# Reshaping a minibinder against a DUF4845 protein

The starting design is a 67-residue minibinder that meets its target, a DUF4845 domain-containing protein from Chromatiaceae, with a strand and a helix. The strand pairs edge to edge with a target strand, while the helix lies against a largely hydrophobic helical surface.

Target sequence: MLALAAFFVTLLVRMGPSYMTYFQVRSLMDRVIEKPELRGAGTRQVLAAVSRQLYIDGVRTVDKSDFQIKREGNEVFLVLDYQAQEHLGFNVDVLMHFEHRVPFPPRP

Starting binder: EPPSPGAKKKVELEAGGIRVYVYVDEDGRIWLEVVNRAPDDVPPAEVFFSAPSLATRAMVEYLRKLA

Backbone model:
Amino acid sequence: MLALAAFFVTLLVRMGPSYMTYFQVRSLMDRVIEKPELRGAGTRQVLAAVSRQLYIDGVRTVDKSDFQIKREGNEVFLVLDYQAQEHLGFNVDVLMHFEHRVPFPPRP
Amino acid sequence: EPPSPGAKKKVELEAGGIRVYVYVDEDGRIWLEVVNRAPDDVPPAEVFFSAPSLATRAMVEYLRKLA
């Protein structure tokens, strides 16, 4: 039981920073799509705004190449997709996939 | 380097938009692959603790299959 608790705590410690970045970037995405100056903006302008906001927020493990603009029917989405890897010890690694999507432009 | 997609999964568990795979590569490395697609209505704190909890359960499941 001590080994199980130690494993869980190790996962928390090793995975935690990656999850903090994930939530930071999700919040960033919500802020970017709600900016009034980006209403009607093209893909290039949106990705530039994302890149600028990542720099301002000090996010270095995610950049604009991790974002895509995807069209699904009449809707357009800003899509985040990236991975983080951490070593847990011995021969065990964790690979985290982080995915998030928001409609763009946001609906009134 | 993580194994390519399609590596044989030893364990797969899913809960709340989080999916965990356990697989072993040819070098004997154990990989915990955690896929995070949590819905927007799930609080961040819930995701933060659920992911390592589910990964722990997946590892326990793998070890039980070995024994």

All structures and changes in binding described here come from computation, not experiment. Each variant is built on and compared with the template, the best design so far. Every mutation is in the binder.

## Along the strand and helix

What happens when Tyr23 to Phe, Ile30 to Val and Phe48 to Tyr arrive together? Binder Tyr23 grazes target Leu95, Ile30 pairs with target Asn91 and Asp93 and rests on Val92, and Phe48 covers target Leu12, Gly16 and Met20. Predicted affinity is much lower, and no reliable bound structure emerges. A hydroxyl at 48 may suit that greasy patch poorly, but any of the three mutations could be responsible.

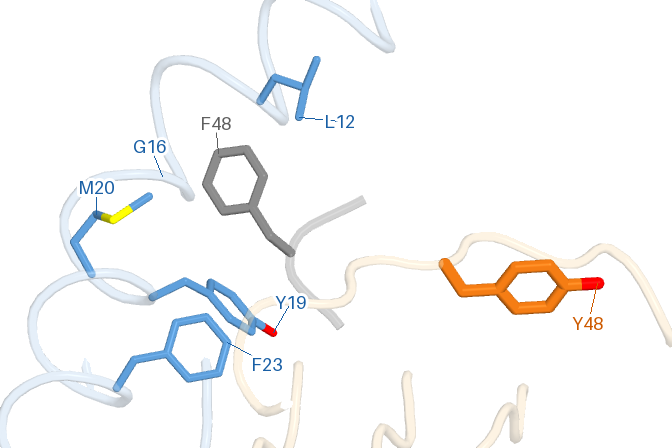
Phe48 to Tyr, overlaid on the template's pose near target Leu12, Gly16 and Met20, with the old side chain gray, the new one orange and target residues blue. Each close-up shows one of several predicted models, with close polar atoms joined by dashes; the discussion ignores those that don't recur across predictions.

Does Arg37 to Lys matter, given that this loop arginine forms a salt bridge with target Glu99? Predicted affinity is essentially unchanged. Lysine keeps the positive charge and the bridge, which probably explains the tie.

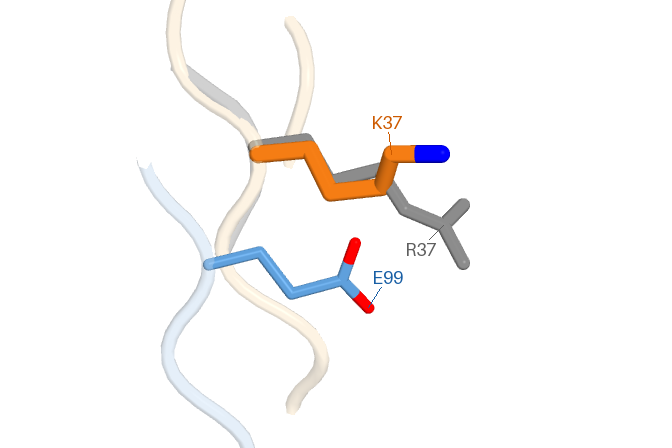
Arg37 to Lys beside target Glu99.

What about Phe49 to Leu, where the helix touches target Leu12? Predicted affinity stays about level. Leucine only brushes Leu12, and binder Phe48 loses target Met20, suggesting that neither contact contributes much. The starting design remains the template.

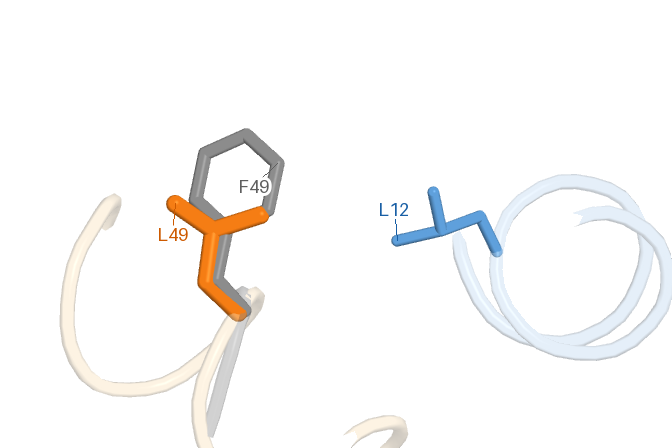
Phe49 to Leu beside target Leu12.

## Where the strand meets the loop

How does Asn36 to Ile fare? The asparagine sits against target Tyr19, Tyr22 and Phe98, hydrogen-bonding to Tyr19 and the His97 backbone, while its own backbone pairs with His97 and Glu99. Predicted affinity decreases sharply, and the binder cannot be placed with confidence. Isoleucine has no side-chain hydrogen bonds to offer, and this template may depend on them.

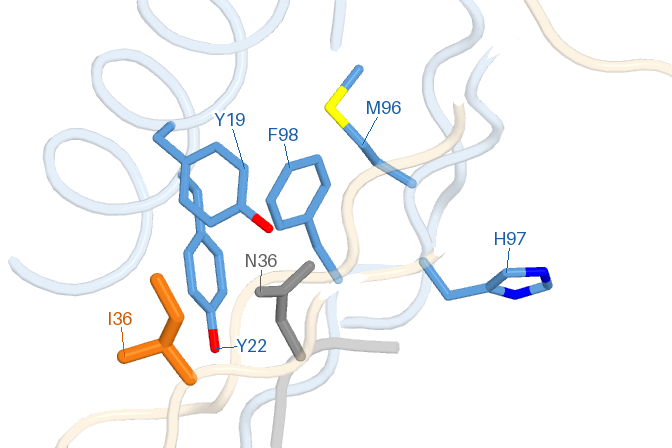
Asn36 to Ile, overlaid on the template's pose among target Tyr19, Tyr22, His97 and Phe98.

Is the answer different if Asn36 to Ile comes with Ile30 to His and Met59 to Phe? Binder Ile30 and Met59 both touch target Val92, and Met59 also reaches Phe7. Again predicted affinity is far lower, with no dependable pose. Since Ile36 alone does the same, little can be learned about its companions.

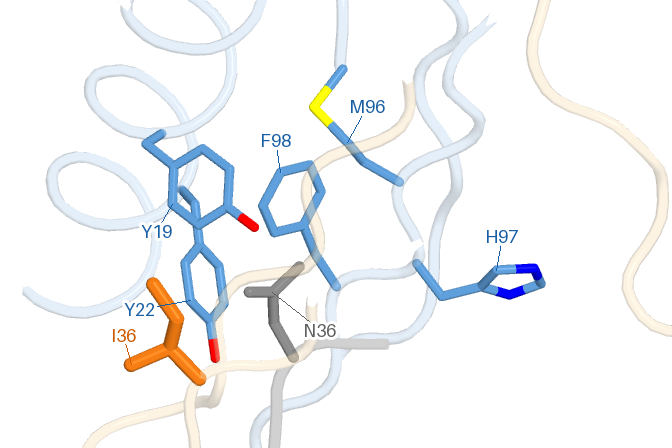
Asn36 to Ile in the triple variant, overlaid on the template's pose near target Tyr19, Tyr22 and Phe98.

And Asn36 to Ile with Val47 to Phe, replacing a helix residue that contacts target Tyr19 and Phe23? Predicted affinity decreases steeply, and the binding mode is uncertain. The larger ring evidently does not compensate for Ile36 here.

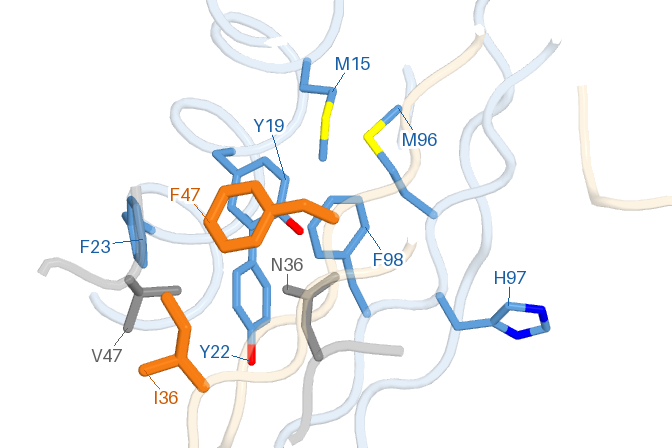
Asn36 to Ile and Val47 to Phe, overlaid on the template's pose near target Tyr19, Tyr22 and Phe23.

What do Pro2 to Val and Asn36 to Asp do? Pro2 has no steady target contact, whereas Asn36 has its network around target Tyr19 and His97. The variant has lower predicted affinity. Val2 skims target Gln83 and Leu95. Asp36 keeps the bond to Tyr19 and the strand pairing but loses the extra bond to the His97 backbone, plausibly because aspartate lacks a side-chain donor. Putting a charge among aromatic rings may also be costly.

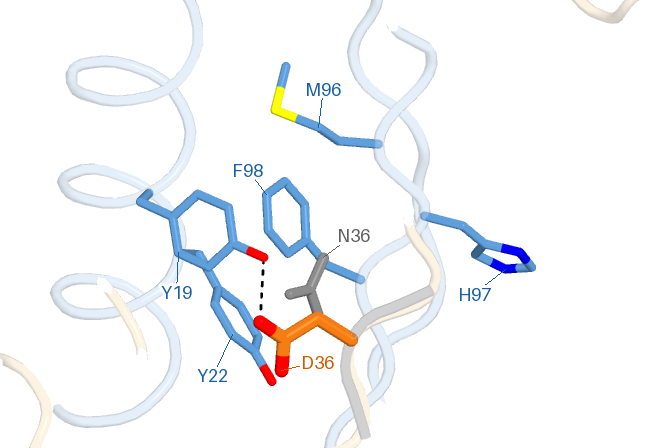
Asn36 to Asp among target Tyr19, Tyr22, His97 and Phe98.

What if Asn36 to Ile joins Phe49 to Leu and Pro52 to Val? Along with the asparagine, these replace two helix residues that touch target Leu12, with Pro52 also contacting Phe8 and Leu11. Predicted affinity increases, and this variant becomes the template.

Ile36 nestles against target Tyr19, Tyr22 and Phe98 with strand pairing intact, Val52 keeps proline's partners, and Leu49 grazes Leu12. Binder Leu32 gains target Leu11 and Ala38 gains Tyr22, while a few helix contacts disappear. Removing a proline may let the helix settle in a way that accommodates Ile36. Val52 is not tested alone, however, so the credit belongs to the combination.

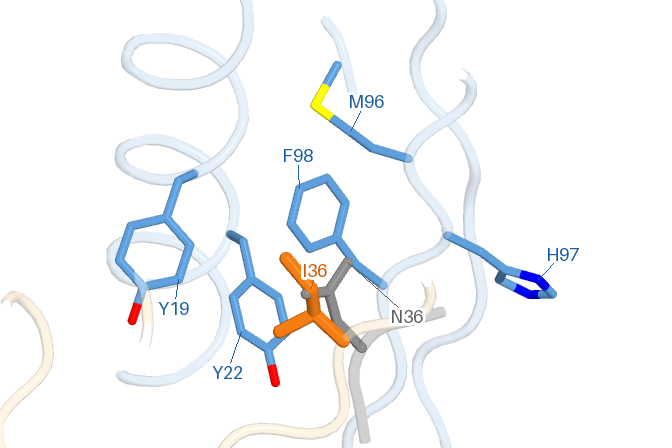
Asn36 to Ile among target Tyr19, Tyr22 and Phe98.

## The loop and the start of the helix

How does this template respond to Ile36 to Val, Arg37 to Asp and Ala38 to Glu? Ile36 occupies the target's aromatic cluster, Arg37 bridges to Glu99, and Ala38 makes backbone hydrogen bonds with target Tyr22 and Arg26. Predicted affinity is lower. Val36 retains the same partners, but Asp37 brings a like charge near Glu99, and Glu38 loses its hydrogen bonds and hardly reaches the target. A loosened loop is one plausible cause.

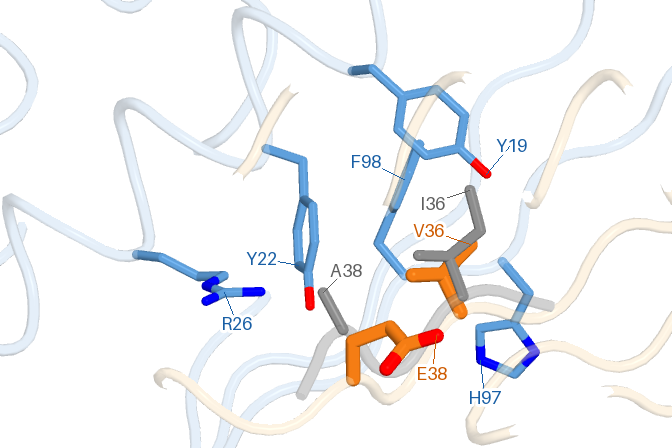
Ile36 to Val and Ala38 to Glu near target Tyr19, Tyr22, Arg26 and Phe98.

What comes of Arg37 to Asp with Val47 to Phe? Arg37 holds the salt bridge to target Glu99, and Val47 now touches only Tyr19. Predicted affinity is higher, so both mutations enter the template. Phe47 lies against Tyr19, and binder Ala38 picks up target Phe23. Asp37 still faces a like charge, so improved packing seems the likelier explanation, though neither mutation is isolated. The salt bridge is apparently dispensable in this setting.

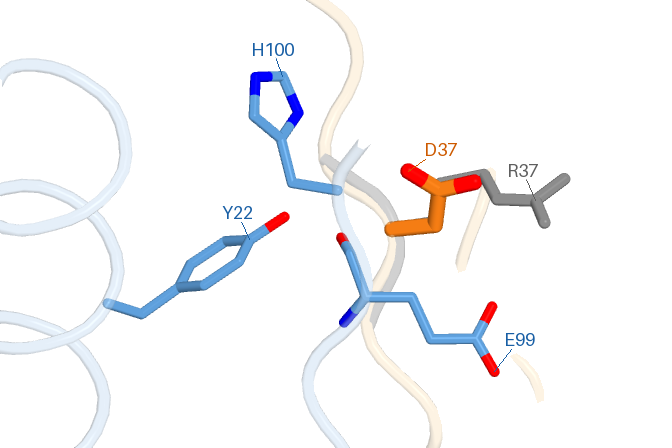
Arg37 to Asp near target Tyr22, Glu99 and His100.

Do Pro44 to Met and Phe47 to Tyr make a difference? Pro44 touches target Phe23 and hydrogen-bonds through its backbone to Tyr19, which Phe47 also contacts. Predicted affinity barely moves, and the template stays. Met44 keeps the bond and adds packing with target Tyr19 and Met20, Tyr47 stays on Tyr19, and binder Val35 loses target His97. The gains and losses may simply cancel.

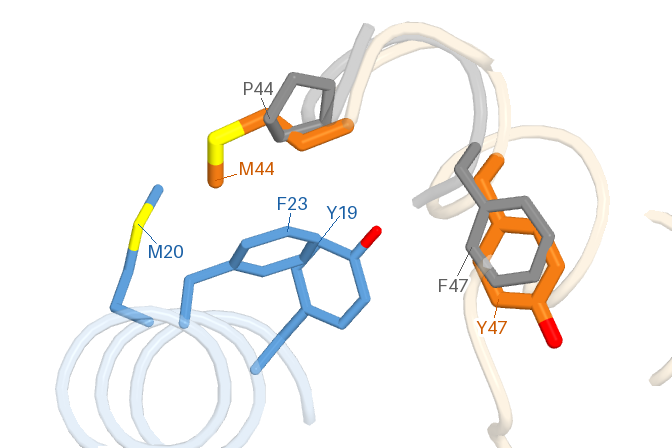
Pro44 to Met and Phe47 to Tyr beside target Tyr19, Met20 and Phe23.

## Across the interface

What is the effect of Glu33 to Tyr, Ile36 to Glu and Met59 to Tyr? The original residues touch target Leu95, the aromatic cluster and Phe7, respectively. Predicted affinity decreases. Tyr33 gains hydrogen bonds to target Gln83 and His97, and Tyr59 remains on Phe7. Glu36 bonds to Tyr19 but loses Tyr22, while binder Leu32 and Val34 lose target Leu11 and Met15. The new polar contacts probably fail to repay the lost packing and the charge at 36.

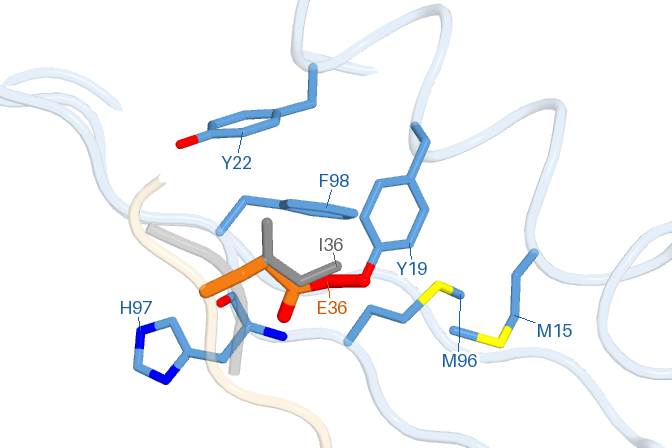
Ile36 to Glu near target Tyr19, Tyr22 and Phe98.

How about Ala38 to Ile and Phe48 to Asn? Ala38 tucks against target Tyr22 and Phe23, with backbone bonds to Tyr22 and Arg26, while Phe48 spans target Leu12, Met15, Gly16 and Tyr19. This pair gives much lower predicted affinity. Ile38 keeps the packing but loses both bonds, although binder Pro39 picks one up with Arg26. Asn48 reaches only Tyr19, and uncovering so much hydrophobic surface is likely expensive.

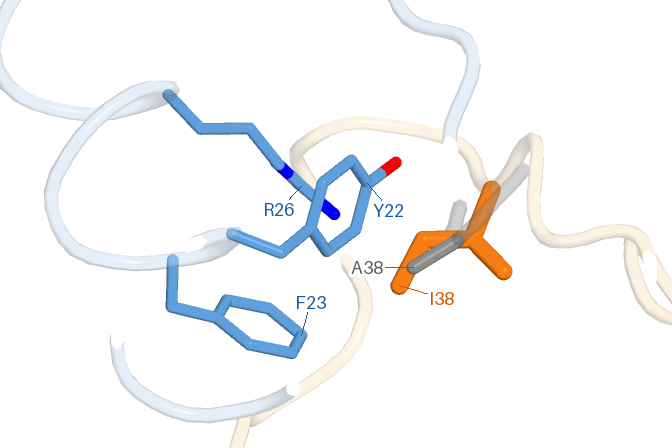
Ala38 to Ile beside target Tyr22, Phe23 and Arg26.

What follows from Ile30 to Phe and Phe47 to Gln? Ile30 lies against target Asn91 and Val92 within the paired strand, and Phe47 rests on Tyr19. A large decrease in predicted affinity follows. Phe30 preserves the pairing but loses its packing on Asn91. Gln47 trades Tyr19 for Phe23, and binder Pro44 loses its bond to Tyr19. A weaker hold on that tyrosine may be the cause, though the ring at 30 could contribute.

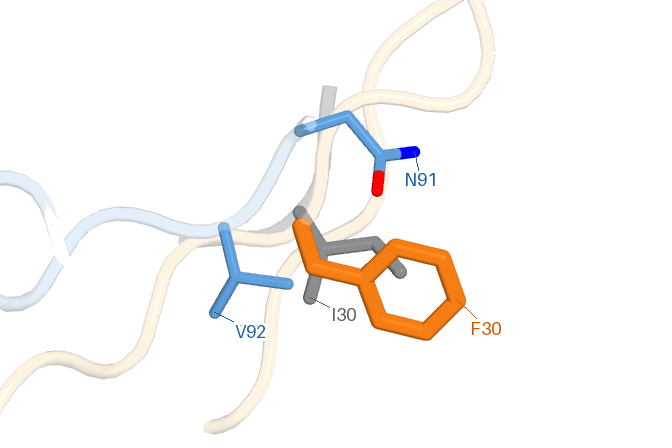
Ile30 to Phe beside target Asn91 and Val92.

Where do Arg19 to Ala, Val35 to Thr and Pro44 to Val lead? Binder Arg19 forms a salt bridge with target Glu99, Val35 touches His97, and Pro44 contacts target Tyr19 and Phe23. Predicted affinity is far lower. Thr35 and Val44 keep those contacts, but Ala19 has no steady partner. Losing the arginine may leave the repulsion between binder Asp37 and target Glu99 unbuffered, an idea this triple variant cannot confirm.

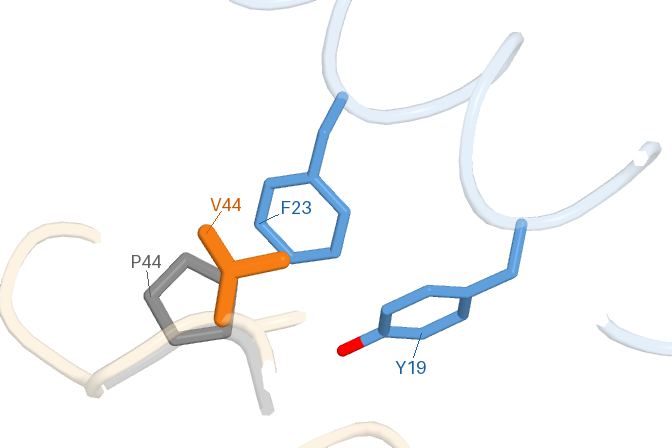
Pro44 to Val beside target Tyr19 and Phe23.

What do Arg29 to Lys, Ala38 to Lys and Val52 to Ala bring? Arg29 bridges to target Asp93, Ala38 holds the loop against Tyr22, Phe23 and Arg26, and Val52 touches Phe8, Leu11 and Leu12. Predicted affinity is about the same, so none is carried forward. Lys29 maintains the bridge, and Ala52 keeps Phe8 and Leu12. Lys38 retains both backbone bonds despite the like charge of Arg26, hinting that those bonds matter more than side-chain size.

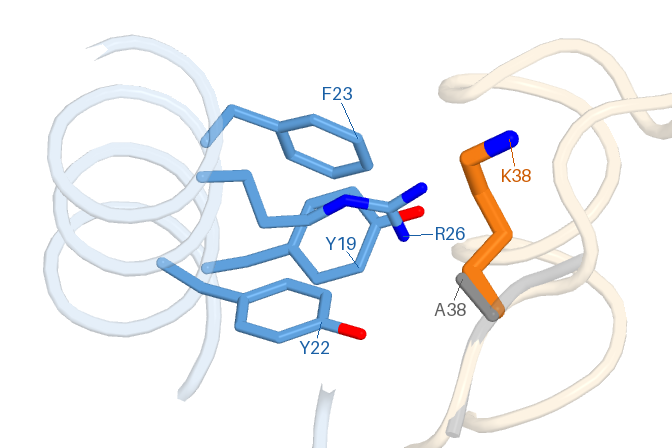
Ala38 to Lys near target Tyr22, Phe23 and Arg26.

Does Glu1 to Gly matter, at a terminus with no steady target contact? Predicted affinity increases, and the glycine joins the template. It makes no steady contact either, so the interface does not explain the gain.

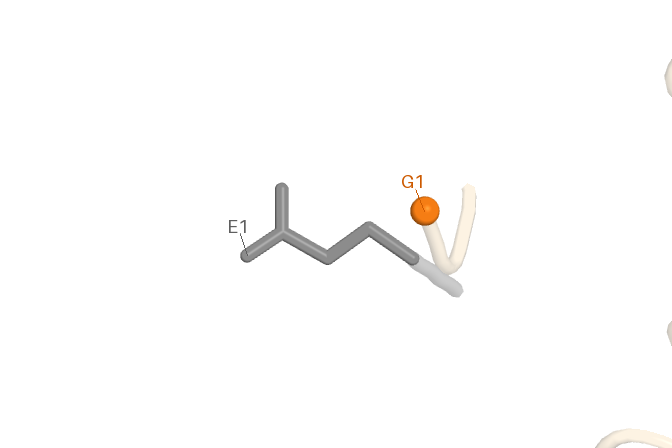
Glu1 to Gly, with no target residue close enough to draw.

## What this target wants

The best design combines Glu1 to Gly, Asn36 to Ile, Arg37 to Asp, Val47 to Phe, Phe49 to Leu and Pro52 to Val. Its interface is modelled with confidence, and its predicted affinity is much higher than at the start.

Final binder: GPPSPGAKKKVELEAGGIRVYVYVDEDGRIWLEVVIDAPDDVPPAEFFLSAVSLATRAMVEYLRKLA

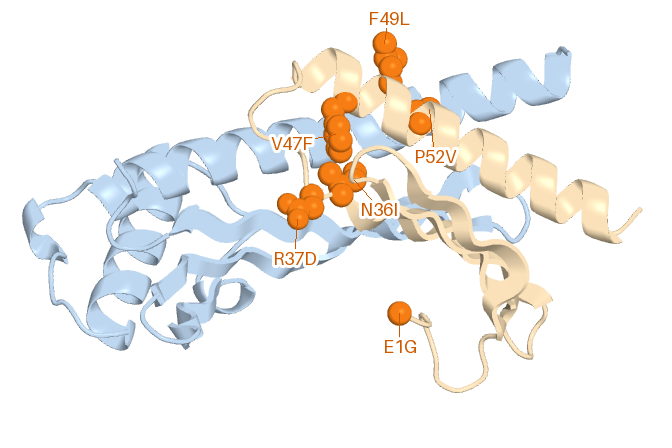
The final complex, with the target pale blue, the binder pale orange and side chains that differ from the start as orange spheres.

The predictions favor a binder strand whose backbone at 30, 32, 34 and 36 pairs with the target from Asn91 to Glu99, with aliphatic side chains at those positions. Ile36 suits the cluster of target Tyr19, Tyr22 and Phe98, but succeeds only in designs where Phe49 and Pro52 have also been replaced.

On the binder helix, they favor an aromatic ring at 47 against target Tyr19, phenylalanine at 48 over target Leu12 through Tyr19, and a small nonpolar residue at 52. Positions 37 and 49 look more permissive. Around the edges, the better designs keep the backbone bonds from binder position 38 to target Tyr22 and Arg26, a positive charge at 29 for target Asp93, and binder Arg19 for target Glu99.

The predictions argue against acids at 36, polar amides at 47 or 48, and substitutions at 38 that break its backbone bonds. Each of those warnings comes from variants with several mutations, so each is a lead to test on its own.